Student: The target is an SRPBCC family protein from Actinomycetota: MANHSYDIAAESAAPIELVFEVIADAPGWSRWNKTISRAQWDVEGSPTPWGVGAVRALGASVGPLSRERIVEFDAPNHQAYVIVSGPMPIKGYRADVRLTTTANGGTHISWKGSWTTRVPGVSGFLKKMVRGFATGAAREAERLQGEAN

The starting design is a 92-residue minibinder: MALIEQFKGYGNGFVEKWLPGNGPASESRRELFEIRADMYERQIERYKKKIEELKKEKDKEKAAELKKEYQEIVRLGKIYLNKLQDRLKRAK

Predicted starting complex, target first:
Amino acid sequence: MANHSYDIAAESAAPIELVFEVIADAPGWSRWNKTISRAQWDVEGSPTPWGVGAVRALGASVGPLSRERIVEFDAPNHQAYVIVSGPMPIKGYRADVRLTTTANGGTHISWKGSWTTRVPGVSGFLKKMVRGFATGAAREAERLQGEAN
Amino acid sequence: MALIEQFKGYGNGFVEKWLPGNGPASESRRELFEIRADMYERQIERYKKKIEELKKEKDKEKAAELKKEYQEIVRLGKIYLNKLQDRLKRAK
Repeated sequence: MANHSYDIAAESAAPIELVFEVIADAPGWSRWNKTISRAQWDVEGSPTPWGVGAVRALGASVGPLSRERIVEFDAPNHQAYVIVSGPMPIKGYRADVRLTTTANGGTHISWKGSWTTRVPGVSGFLKKMVRGFATGAAREAERLQGEAN
Repeated sequence: MALIEQFKGYGNGFVEKWLPGNGPASESRRELFEIRADMYERQIERYKKKIEELKKEKDKEKAAELKKEYQEIVRLGKIYLNKLQDRLKRAK
């Protein structure tokens, strides 16, 4: 069983609180990520309903949903999640999203994940998907910032 | 203490800044706030149910401690839900 990982980075011109909000707003993912048509909260966390203990369900228009539990929630700097059920043939998936403010008031996004699998091709697929999450969230936060003005 | 600090540090300050009643109507911002109101409602109902289930707990000291924690979650959830709903009403 081989260890796999990714280390995806992206930057946004938007402030860190807004970028974190976009990432944390699971139902909103379908508005900016073209591969996700179903996005919902299946379980509320506590004390923040979309924080630790929350389970989000994400998927395309048809097929199975990937369900992910939030396991770390330190807004606006850190969210981590694990996969609790889904179609991917992987074990022990954990991702950590860490945000820091850039010198110009924007946001640096660090999205790191790890898992094990016996199935070839999974690493490339996951890297593509997560790169889409990171860059898409960065652009969506910039869009929302423009609308607030 | 840490639980309460997490709740205070995230949920309300940012949501209040982005509530629809303060300017341009954005469908995505309004939808986010409506979903969060729904999540607070579901959290409140879940914890009220957990409080009822504690009546079956044999360890009375454990039950009393959990009840305090669950009641605080319900209390704070109602406060944040009311603030969010009030602002959503003003935006309509």

How does it sit?

Tutor: Its first two helices lie against the target. Binder Tyr10 and Arg36 meet Glu21 on a target helix, while binder Phe7, Met39 and Gln43 line the target loop from Glu44 to Trp50. All structures and outcomes here are model predictions, untested by experiment.

Student: What does Y10F/F14L/R36K do?

Tutor: It is predicted to be very harmful, leaving no reliable pose. On helix 1, Phe10 lacks the hydroxyl available to bond with target Glu21, and Leu14 shrinks a contact with target Leu18. On helix 2, Lys36 shortens Glu21's salt-bridge partner. The three effects cannot be separated.

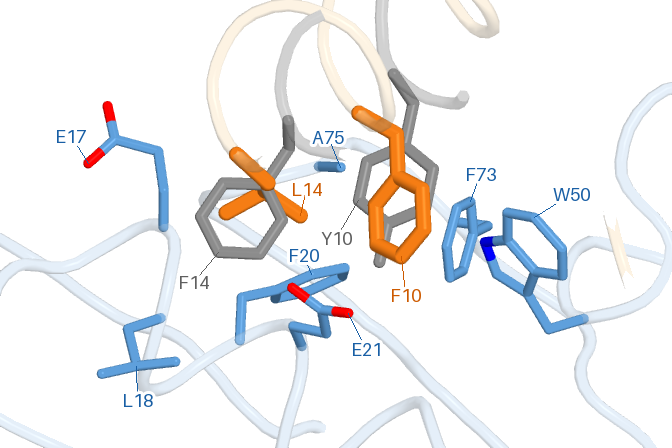
Y10F and F14L near target Leu18, Glu21 and Trp50, with old side chains gray, new ones orange and target residues blue. These views use one predicted model apiece and draw its polar contacts as dashes; the description keeps to bonds found in a majority of the models.

Student: And R36L alone?

Tutor: This mutant falls far behind the start in the prediction and cannot be placed with confidence. Arg36 pairs with target Glu21 and touches target Trp50, so leucine probably forfeits an important charge pair.

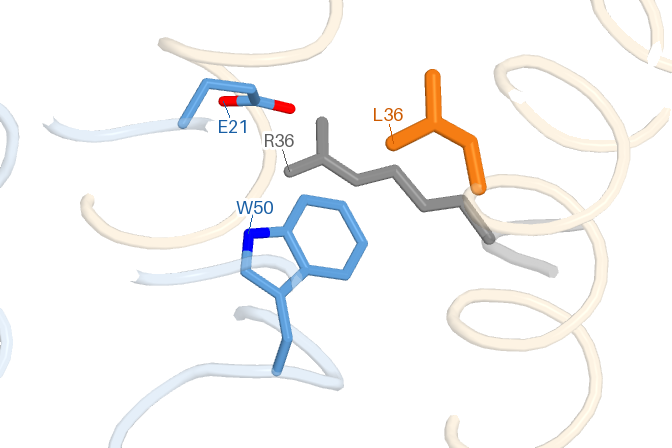
R36L overlaid on the earlier pose, beside target Glu21 and Trp50.

Student: What about L32E?

Tutor: It is predicted to destabilize the complex severely, with no settled pose. Leu32, on helix 2, rests against target Glu21 and Asp25, which would likely repel another carboxylate.

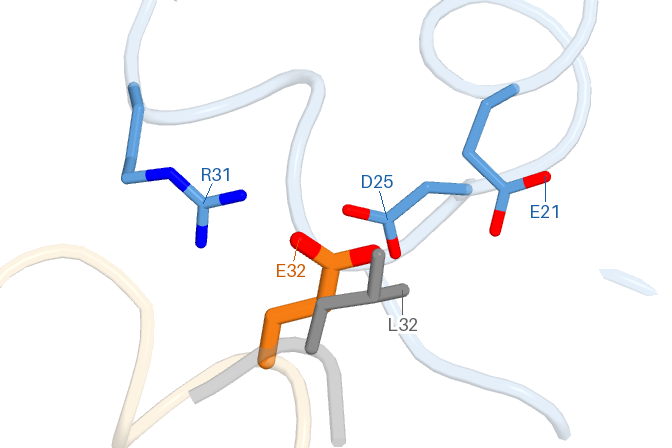
L32E overlaid on the earlier pose, near target Glu21 and Asp25.

Student: How does Q43L fare?

Tutor: It is a much poorer predicted binder, of uncertain placement. Gln43, on helix 2, hydrogen-bonds to the backbone of target Gly45 and Pro47, which a leucine side chain cannot do.

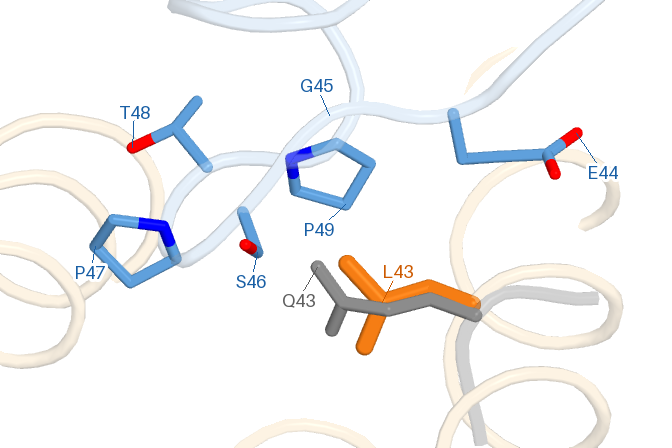
Q43L overlaid on the earlier pose, near target Gly45, Pro47 and Pro49.

Student: And L3F/Y10H/S28N?

Tutor: The modelled interface deteriorates sharply, and no dependable pose remains. Originally, Leu3 touches target Pro47 and Ser28 touches target Arg31. Histidine may fill Tyr10's place against target Trp50 poorly, but any of the replacements could be responsible.

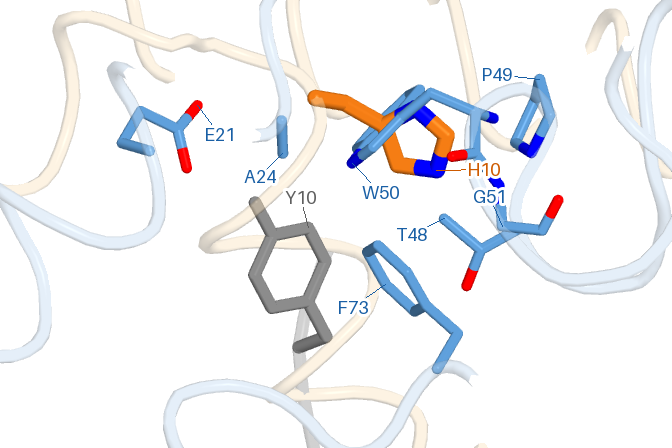
Y10H overlaid on the earlier pose, near target Glu21, Thr48 and Trp50.

Student: What happens with L3D/E31H/Y47R?

Tutor: It comes out far behind in the prediction, its position unresolved. Asp3 puts charge where leucine meets target Pro47, His31 gives up the charge that pairs with target Arg31, and Arg47 replaces a ring against target Ser46. Each might contribute.

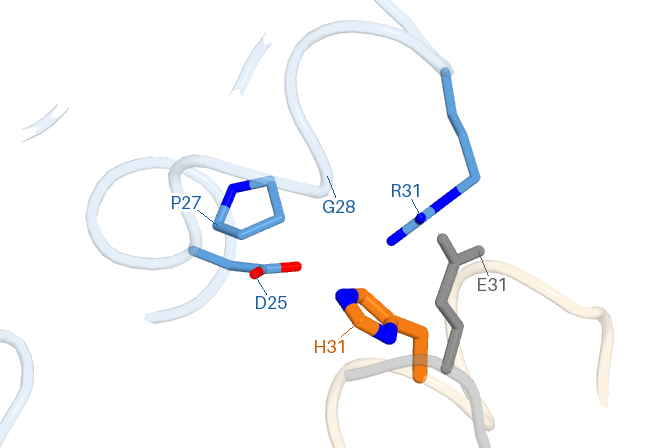
E31H near target Asp25 and Arg31.

Student: What about F7L?

Tutor: It is predicted to be very harmful, with no clear docking arrangement. Phe7 lies against target Pro47 and Thr48, where a broad, flat ring presumably fits better than branched leucine.

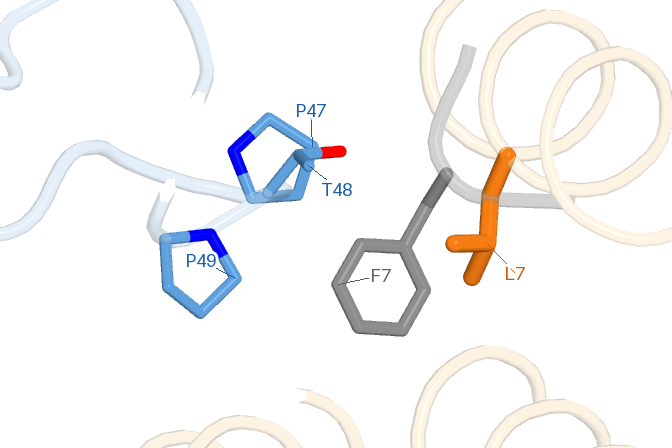
F7L beside target Pro47, Thr48 and Pro49.

Student: And F7L/F14A/R36K?

Tutor: This is a far poorer predicted binder, again without a reliable pose. F7L may suffice to explain it, though Ala14 also removes a ring from target Leu18 and Glu21, and Lys36 alters the latter's charged partner.

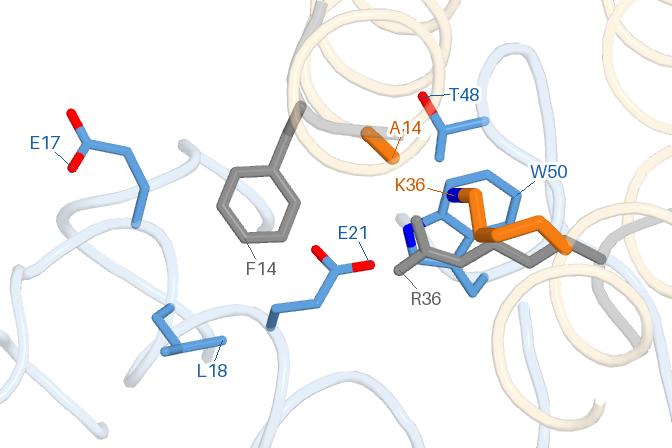
R36K and F14A overlaid on the earlier pose, near target Leu18, Glu21 and Trp50.

Student: How about R29K/E31D/R36M?

Tutor: It is predicted to destabilize the complex greatly, leaving placement uncertain, so the start remains the running best. Arg29 only grazes target Leu144, and Asp31 shortens the acid facing target Arg31. Met36, like leucine earlier, cannot form a salt bridge with target Glu21, a plausible cause.

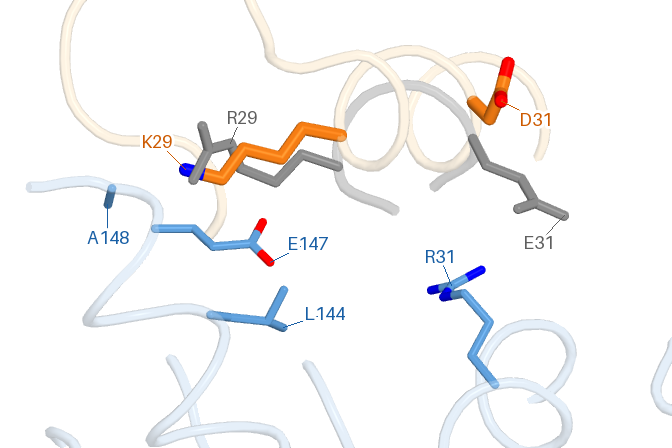
R29K and E31D overlaid on the earlier pose, near target Arg31 and Leu144.

Student: What does I35R/R46N/Y47R do?

Tutor: The modelled interface improves, making this the running best. On helix 2, Arg35 keeps isoleucine's contact with target Pro27, reaches Trp50 and forms a salt bridge with Asp25. Asn46 trades a salt bridge with target Glu44 for a hydrogen bond, and Arg47 still bonds to target Ser46. The pose shifts, letting binder Arg29 bond to the backbone of target Leu144. The new charge pair may drive the gain, but it is not isolated.

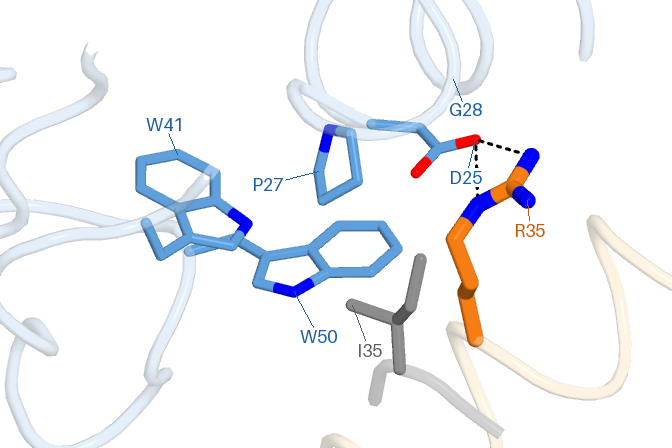
I35R near target Asp25, Pro27 and Trp50.

Student: From that design, what about Y10V?

Tutor: It drops far behind in the prediction, with no trustworthy pose. Tyr10 nestles among target Phe20, Trp50 and Phe73 while hydrogen-bonding to Glu21. Valine lacks the hydroxyl and is probably too short to fill the space.

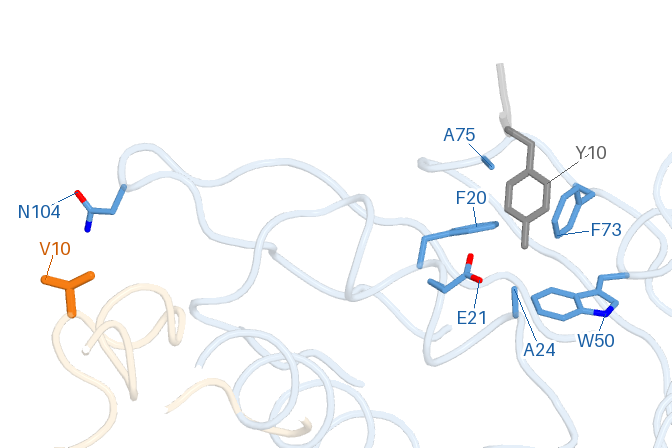
Y10V overlaid on the earlier pose, near target Phe20, Glu21, Trp50 and Phe73.

Student: And Y10M/W18K/R47Y?

Tutor: Together they are predicted to be very harmful. In a shifted pose, Met10 touches target Trp50 and Phe73 but loses the bond to Glu21. Lys18, on helix 1, loses tryptophan's contacts with target Pro15 and Leu18. Tyr47 keeps the bond to target Ser46, so the helix 1 losses seem the likelier cause.

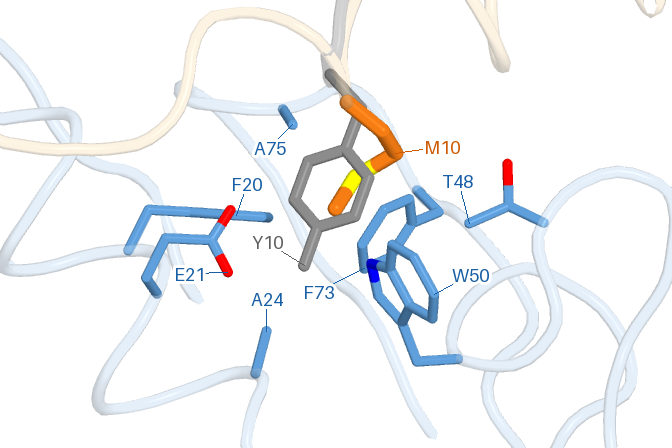
Y10M near target Glu21, Trp50 and Phe73.

Student: How does G9N/N46R/I73V fare?

Tutor: It is a better predicted binder and becomes the running best. Arg46 restores the salt bridge with target Glu44. Asn9, on helix 1, only brushes target Asp74 and Ala75, while Val73, on helix 3, touches target Pro47 as isoleucine does. Binder Gln6 also gains hydrogen bonds to target Thr48 and Val52. The salt bridge plausibly helps, though no single replacement can take the credit.

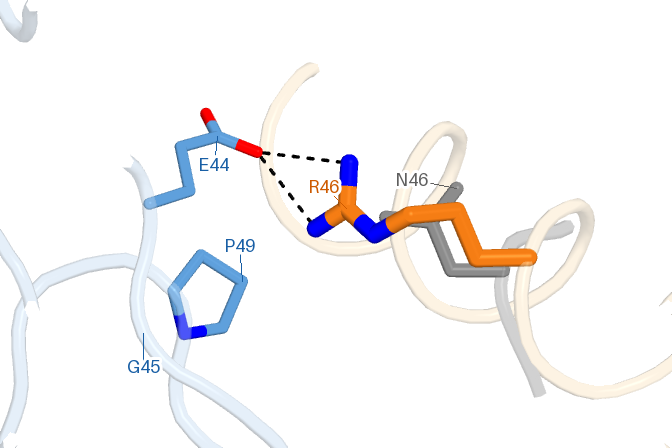
N46R near target Glu44, Gly45 and Pro49.

Student: What about Q6W/Y10M/R47P?

Tutor: The modelled interface deteriorates. Trp6 lies against target Pro47 and Thr48 without glutamine's hydrogen bonds, and Met10 retains only target Thr48. Pro47 in the binder loses the bond to target Ser46 and may distort helix 2. Binder Phe7 also loses its hold on that loop.

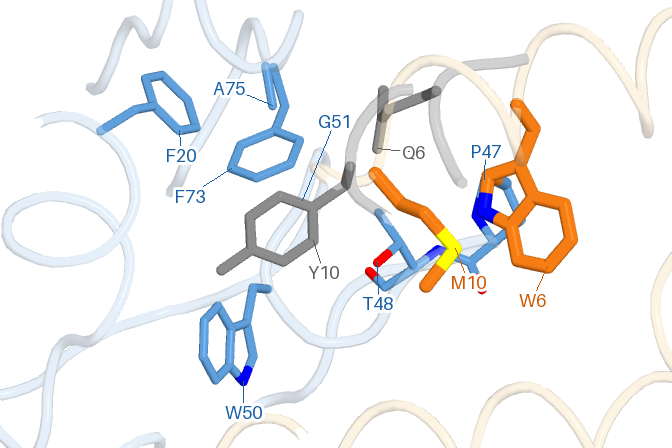
Y10M and Q6W near target Pro47, Thr48, Trp50 and Phe73.

Student: And R36Q/R46W/V73L?

Tutor: It is predicted to destabilize the complex badly, leaving no credible pose. The arginines pairing with target Glu21 and Glu44 both disappear, which probably matters more than the larger Leu73 beside target Pro47.

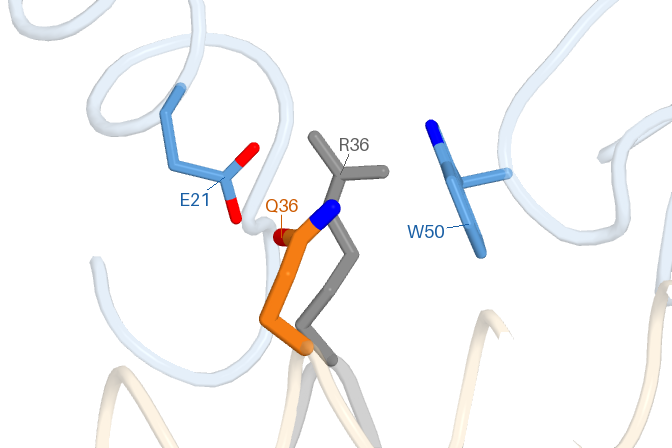
R36Q beside target Glu21 and Trp50.

Student: What does R47Y do alone?

Tutor: It comes out ahead in the prediction and is kept. Both side chains bond to target Ser46 and touch target Pro47. Elsewhere, binder Leu3 gains contact with target Val52 while binder Gln6 loses its hydrogen bonds, so the contacts do not clearly explain the gain.

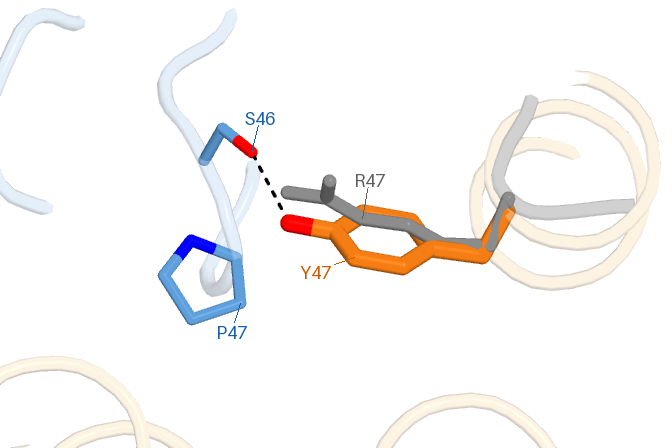
R47Y beside target Ser46 and Pro47.

Student: Which design is best overall?

Tutor: That last mutant, a far better predicted binder than the start: MALIEQFKNYGNGFVEKWLPGNGPASESRRELFERRADMYERQIERYKKKIEELKKEKDKEKAAELKKEYQEVVRLGKIYLNKLQDRLKRAK

It differs from the start by G9N/I35R/I73V, with Arg46 and Tyr47 back in place.

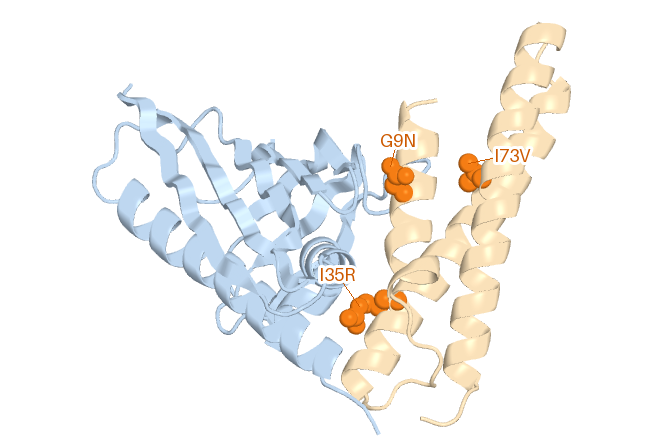
The final complex, with the target pale blue, the binder pale orange and the side chains that differ from the start as orange spheres.

Student: So what does this target want from a binder?

Tutor: The predictions favor aromatic rings on helix 1: Phe7 against target Pro47 and Thr48, and Tyr10 among the target's aromatic residues, bonded to its Glu21. On helix 2 they favor arginines at 35, 36 and 46, facing target Asp25, Glu21 and Glu44 respectively, although only Arg36 is examined alone. They also favor uncharged Leu32 beside the target's acids, Gln43 for bonding to the loop backbone, and tyrosine over arginine at 47.

They argue against shrinking the rings at binder positions 7 and 10, placing an acid at 32, or exchanging the polar groups at 36 and 43 for plain hydrocarbon.